# Interface mutations in a minibinder against 6-carboxy-5,6,7,8-tetrahydropterin synthase

A tyrosine, with a proline beside it and two phenylalanines nearby, marked the largely helical site examined on bacterial 6-carboxy-5,6,7,8-tetrahydropterin synthase. Variants of a 65-residue minibinder were ranked against this site. All structures and outcomes reported here were computed predictions, plausible but untested by experiment.

Target sequence: MYEITTEVQFSAAHRLKNYSGPCENLHGHNWLVKATVRCSNLDISGIGIDFKVLKKHLREIVSNFDHKDLNAVLDPYNLNPSSENIAHFIFDCLKENLSGWDGTVARVEVFETPGNSAAYYE

Starting binder sequence: QKEYPNGNYAEYKEDFIALADRGEDRELDELIAELMRRLGFEDSSVFFRMLRKVIRRELRERKAQ

Predicted starting complex, target first:
Amino acid sequence: MYEITTEVQFSAAHRLKNYSGPCENLHGHNWLVKATVRCSNLDISGIGIDFKVLKKHLREIVSNFDHKDLNAVLDPYNLNPSSENIAHFIFDCLKENLSGWDGTVARVEVFETPGNSAAYYE
Amino acid sequence: QKEYPNGNYAEYKEDFIALADRGEDRELDELIAELMRRLGFEDSSVFFRMLRKVIRRELRERKAQ
Repeated sequence: MYEITTEVQFSAAHRLKNYSGPCENLHGHNWLVKATVRCSNLDISGIGIDFKVLKKHLREIVSNFDHKDLNAVLDPYNLNPSSENIAHFIFDCLKENLSGWDGTVARVEVFETPGNSAAYYE
Repeated sequence: QKEYPNGNYAEYKEDFIALADRGEDRELDELIAELMRRLGFEDSSVFFRMLRKVIRRELRERKAQ
């Protein structure tokens, strides 16, 4: 099995509903997203998935978060914009975008600030 | 006339479900695209498809009750 990892960043605001404290108000972060996929098969060039292809899919997903209020973005999906929920939502979107590829999405990790992350994996 | 004054999902939800229930797929897709524009989404097929899945799941759940 092989794992292939890439990362992208976005800037967005959020507030945590049902949370008591300063984070209950809308505030912004520079978010980092790391995505890992897994495969068994390599092409003739020895590649599981091209980094540019994987990054393009990840960028397409996070572009709708960038310069947005994440509460508004995630409202139709009934998700409070915690790092855990953001990681899971991005995981599901990436899984959908890669449905034609013979590997799998392994893990999405979201850093709200440097050193502070949540991940969803299968 | 403005049926959706604030441009949020809750205002659209019942119309989405009604269109899906009647099989009016073109009209459903057009209305989803309108909400996505009001939310400031770029042309993102994955966000569109995820929202359509949410709507169709809600319809199935209501019919199962």

In the starting model, the binder met the target through its third helix, the preceding loop and Tyr9 of its first helix. Each variant was made from the working design, the best sequence at that point, and compared with it. All mutations were in the binder and were carried forward only where stated.

## Gly40Glu and Phe47Thr

This variant carried glutamate in place of Gly40 and threonine in place of Phe47. Gly40, in the loop, had grazed target Lys68. Phe47, in helix 3, had nestled among target Ile61, Asn64, Phe65 and Phe89, with a backbone hydrogen bond to Tyr77. Predicted binding was much weaker, and no reliable bound arrangement emerged. Threonine was probably too small for this mostly hydrophobic pocket, although the two mutations were not separated.

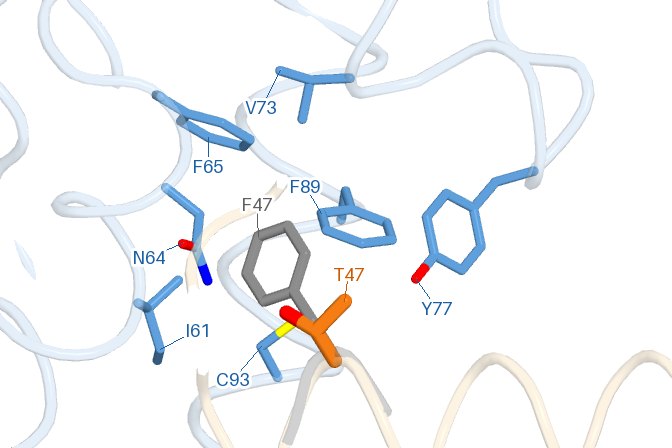
Threonine (orange) in place of Phe47 (gray), overlaid on the earlier design's pose, with target residues including Ile61, Phe65, Tyr77 and Phe89 in blue. Throughout, dashed lines are the polar contacts of just the one model drawn; the description keeps to bonds found in a majority of the models.

## Leu51Val

Valine was tested in place of Leu51, a helix 3 residue that rested against target Tyr77. Predicted binding was reduced, and the binder could not be placed with confidence. Valine is shorter and branches at its β-carbon, which may have compromised both the fit against the ring and the stability of the helix.

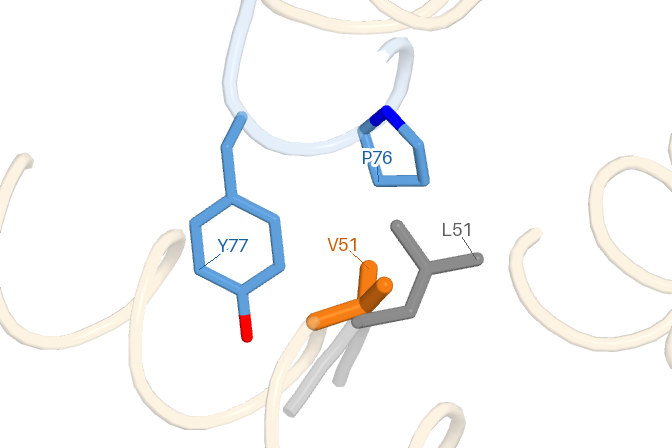
Valine in place of Leu51, beside target Pro76 and Tyr77.

## Phe41Gln and Arg49Val

Glutamine in place of Phe41 was paired with valine in place of Arg49. The loop phenylalanine had contacted target Asn64 and Val73, while the helix 3 arginine had formed a salt bridge with target Glu96 and a hydrogen bond to Asn97. The variant was expected to be a weaker binder. Its position on the target was uncertain; the loss of nonpolar packing, the charge pair or both could have been responsible.

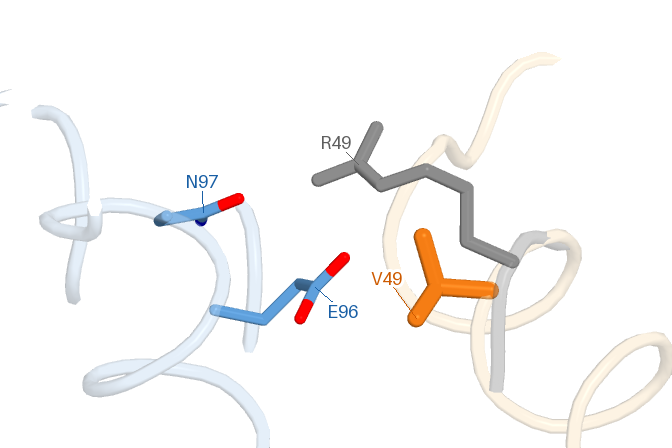
Valine in place of Arg49, overlaid on the earlier design's pose, with target Glu96 and Asn97.

## Ser44Ile

Isoleucine was introduced in place of Ser44, which hydrogen-bonded from the loop to target Asn64. Predicted binding was weaker, with no well-defined complex. A bulky, β-branched side chain may have been hard to accommodate at this point in the loop.

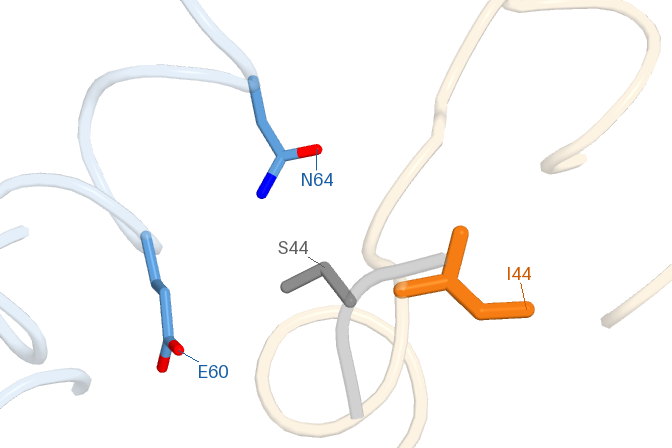
Isoleucine in place of Ser44, near target Glu60 and Asn64.

## Leu39Ile and Ser44Gln

Isoleucine in place of Leu39 accompanied glutamine in place of Ser44. Leu39, in helix 2, had brushed target Lys68 and Pro76, and Ser44 had bonded to target Asn64. Predicted binding was essentially unchanged, and neither mutation was kept. Ile39 lightly touched target Lys68, Ala72 and Pro76, whereas Gln44 found no consistent partner. The serine's hydrogen bond therefore appeared dispensable, unless Ile39 compensated for it.

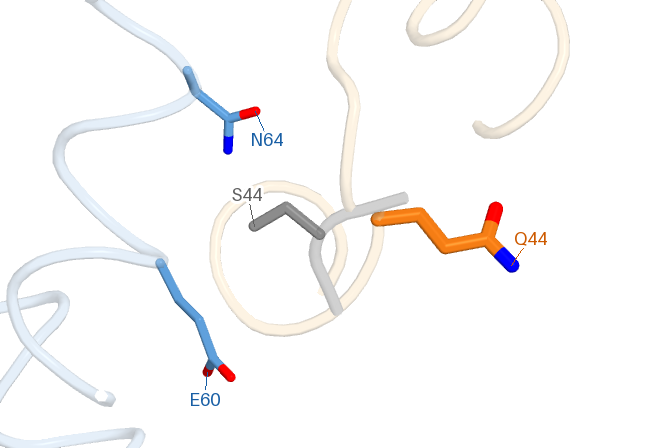
Glutamine in place of Ser44, near target Glu60 and Asn64.

## Phe47His

Histidine in place of Phe47 changed the ring that sat among target Ile61, Asn64, Phe65 and Phe89. Predicted binding was reduced, and the model did not settle on a binding mode. Although aromatic, histidine is smaller and more polar, and probably matched the nonpolar lining less well.

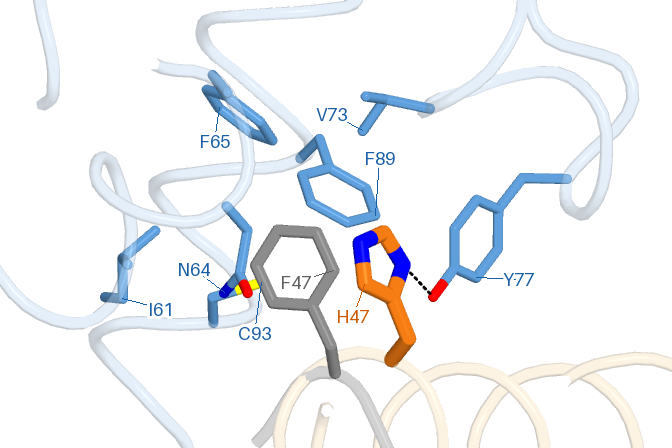
Histidine in place of Phe47, among target residues including Ile61, Phe65 and Phe89.

## Phe47Gln

The same pocket was offered glutamine in place of Phe47. This variant was expected to be a much weaker binder and yielded no dependable complex. A flexible amide is costly to bury without hydrogen-bonding partners. Together with the threonine and histidine variants, the result suggested a preference for a large hydrophobic ring.

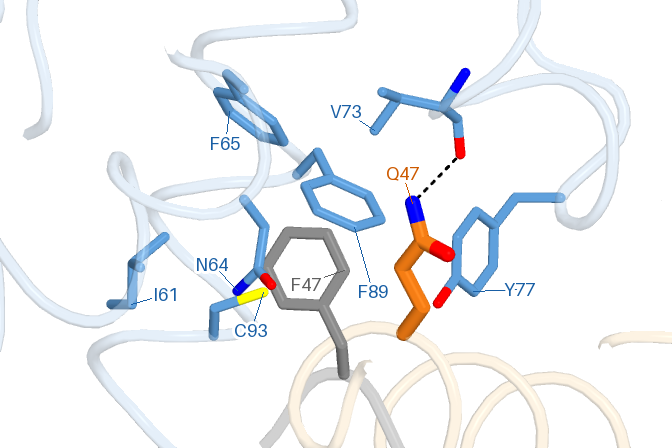
Glutamine in place of Phe47, among target residues including Ile61, Asn64, Phe65 and Phe89.

## Met50Arg

Arginine was tested in place of Met50, which lay in helix 3 against target Tyr77 and Asp92. Predicted binding was stronger, and the variant became the working design. Arg50 packed against target Tyr77 and Phe89 and formed a salt bridge with Asp92. Its long side chain apparently preserved methionine's packing while adding a positive charge where the aromatic patch met an acidic one.

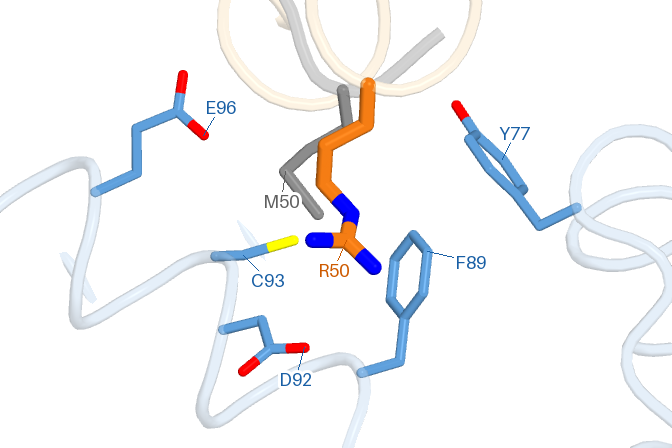
Arginine in place of Met50, with target Tyr77, Phe89, Asp92, Cys93 and Glu96.

## Val46Tyr

Tyrosine was introduced in place of Val46, a helix 3 residue seated against target Cys93 and Glu96. Predicted binding was greatly reduced. No reliable placement was obtained, possibly because the large ring could not fit between the closely opposed helices.

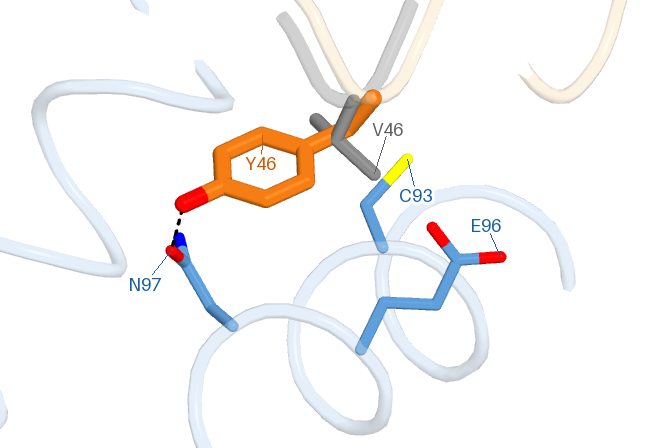
Tyrosine in place of Val46, facing target Cys93, Glu96 and Asn97.

## Tyr9Gln

In helix 1, glutamine stood in place of Tyr9, which had leaned on target Pro76. Predicted binding was weaker. Gln9 nevertheless contacted target Asp75 and Pro76, and binder Leu35, Leu39 and Arg50 gained packing against target Pro76, Ala72 and Asp92, respectively. These contacts did not explain the decline.

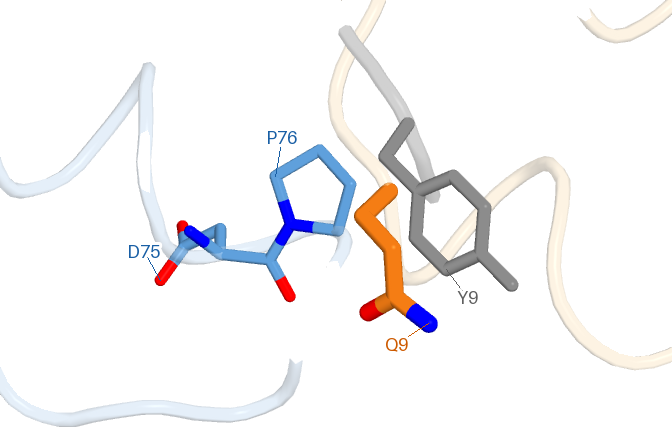
Glutamine in place of Tyr9, beside target Asp75 and Pro76.

## Tyr9Phe and Val46Met

This variant combined phenylalanine in place of Tyr9, the neighbor of target Pro76, with methionine in place of Val46, the neighbor of target Cys93 and Glu96. It was expected to be a far weaker binder, and its bound geometry was unresolved. Crowding at position 46 would agree with the tyrosine result there, but a cost from losing the Tyr9 hydroxyl could not be excluded.

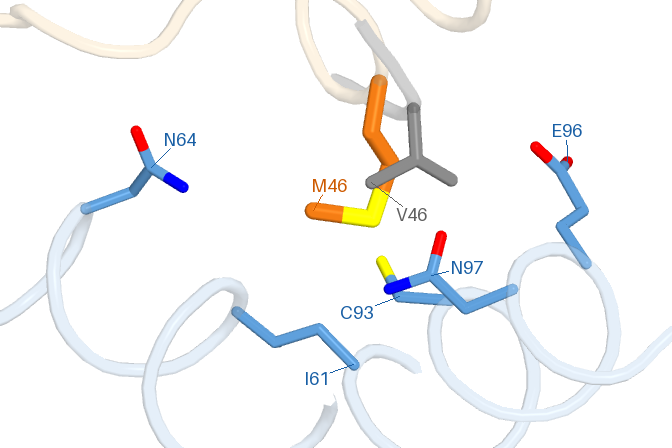
Methionine in place of Val46, with target Ile61, Asn64, Cys93, Glu96 and Asn97.

## Asp43His and Lys53Arg

Histidine in place of Asp43, in the loop, came with arginine in place of Lys53, in helix 3. The original residues had made only glancing contact with target Glu60 and Glu96, respectively. Predicted binding was much weaker, and no trustworthy complex resulted. Such slight contacts did not account for so large a loss, which could not be assigned to either mutation.

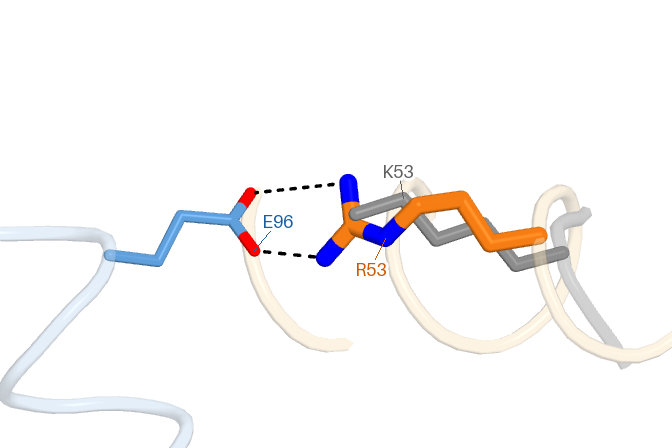
Arginine in place of Lys53, near target Glu96.

## Leu51Ile

Isoleucine was tested in place of Leu51, which in the working design contacted target Pro76 and Tyr77. Predicted binding was sharply reduced, leaving the binder without a clear position. Because the two side chains are isomers, shape seemed to matter more than size. As with valine, β-branching may have disturbed the helix or its packing.

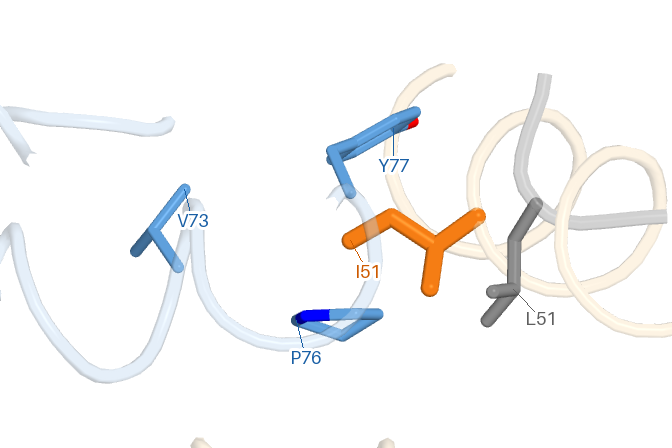
Isoleucine in place of Leu51, beside target Val73, Pro76 and Tyr77.

## Arg50Leu

Leucine was introduced in place of Arg50, which lay against target Tyr77 and Phe89 and paired with Asp92. Predicted binding was far weaker, and the complex could not be modelled with confidence. Leucine lacks arginine's charge and is shorter than either arginine or methionine, so it probably could not span the aromatic and acidic surfaces.

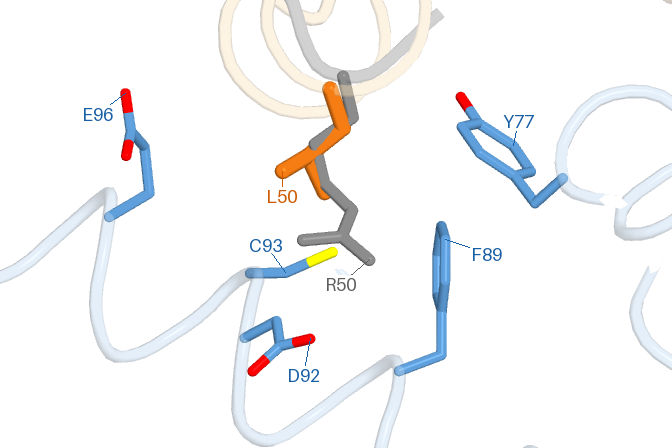
Leucine in place of Arg50, with target residues including Tyr77, Phe89 and Asp92.

## Phe41Met

The loop received methionine in place of Phe41, whose ring had contacted target Asn64 and Val73. Predicted binding was improved, and the mutation joined Arg50 in the working design. Met41 kept both contacts. Binder Leu39 gained packing against target Ala72, while binder Glu42 lost its backbone hydrogen bond to target Asn64. A flexible but still nonpolar side chain may have let the loop and helix 2 settle more comfortably.

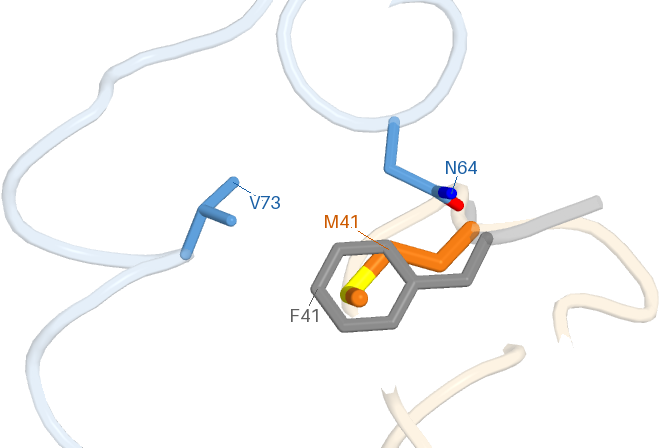
Methionine in place of Phe41, with target Asn64 and Val73.

## Asp43Asn and Ser44Ala

Asparagine in place of Asp43 was combined with alanine in place of Ser44. Asp43 had no persistent target contact at this stage, and Ser44 still hydrogen-bonded to target Asn64. The variant was expected to be a much stronger binder and became the working design. Asn43 made a backbone hydrogen bond to target Asn64, Ala44 only skimmed that residue, and binder Phe47 gained contact with target Val73. Removing a negative charge near target Glu60 may have relieved repulsion, and compact alanine may have suited the loop, but neither mutation was tested alone.

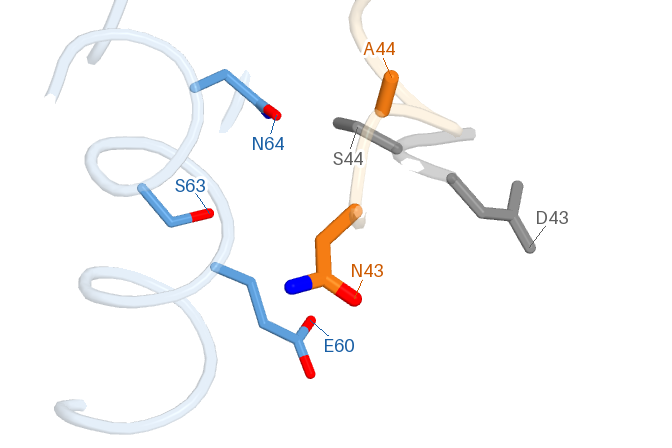
Asparagine in place of Asp43 and alanine in place of Ser44, with target Glu60, Ser63 and Asn64.

## Val54Ala

Alanine was tested in place of Val54, a helix 3 residue in light contact with target Pro76 and Tyr77. Predicted binding was reduced. Ala54 still grazed Pro76 but no longer reached Tyr77, suggesting that even peripheral cover of the target's ring was useful.

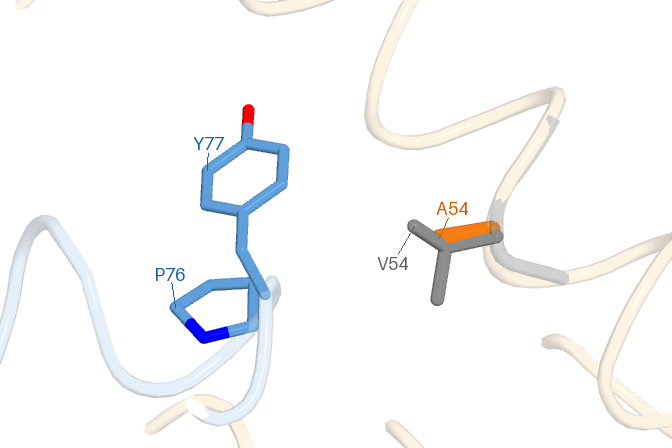
Alanine in place of Val54, beside target Pro76 and Tyr77.

## The final design and the target's preferences

The best design carried methionine in place of Phe41, asparagine in place of Asp43, alanine in place of Ser44 and arginine in place of Met50. Its predicted binding was much stronger than that of the starting sequence, and its interface was modelled with confidence.

Final binder sequence: QKEYPNGNYAEYKEDFIALADRGEDRELDELIAELMRRLGMENASVFFRRLRKVIRRELRERKAQ

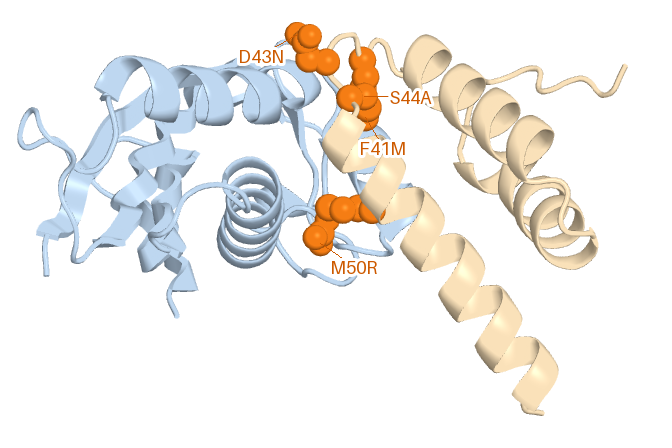
The final complex, with the target in pale blue, the binder in pale orange and the side chains that differ from the start as orange spheres.

The predictions favored an interface built around a large hydrophobic ring at binder position 47, enclosed by target Ile61, Asn64, Phe65, Val73, Tyr77 and Phe89. Along the same helix, they favored compact valine at 46 against target Cys93, with leucine at 51 and valine at 54 over target Pro76 and Tyr77. Long, positively charged side chains suited the acidic edge, where binder Arg50 paired with target Asp92. Binder Arg49 and Lys53 paired with target Glu96, although their individual contributions were not isolated.

Elsewhere in the binder, the predictions favored tyrosine at 9 against target Pro76, flexible nonpolar methionine at 41, and the neutral combination of Asn43 and Ala44 near target Asn64. They argued against smaller polar residues at 47, bulk at 46, β-branching at 44 or 51, leucine at 50, glutamine at 9 and truncation at 54.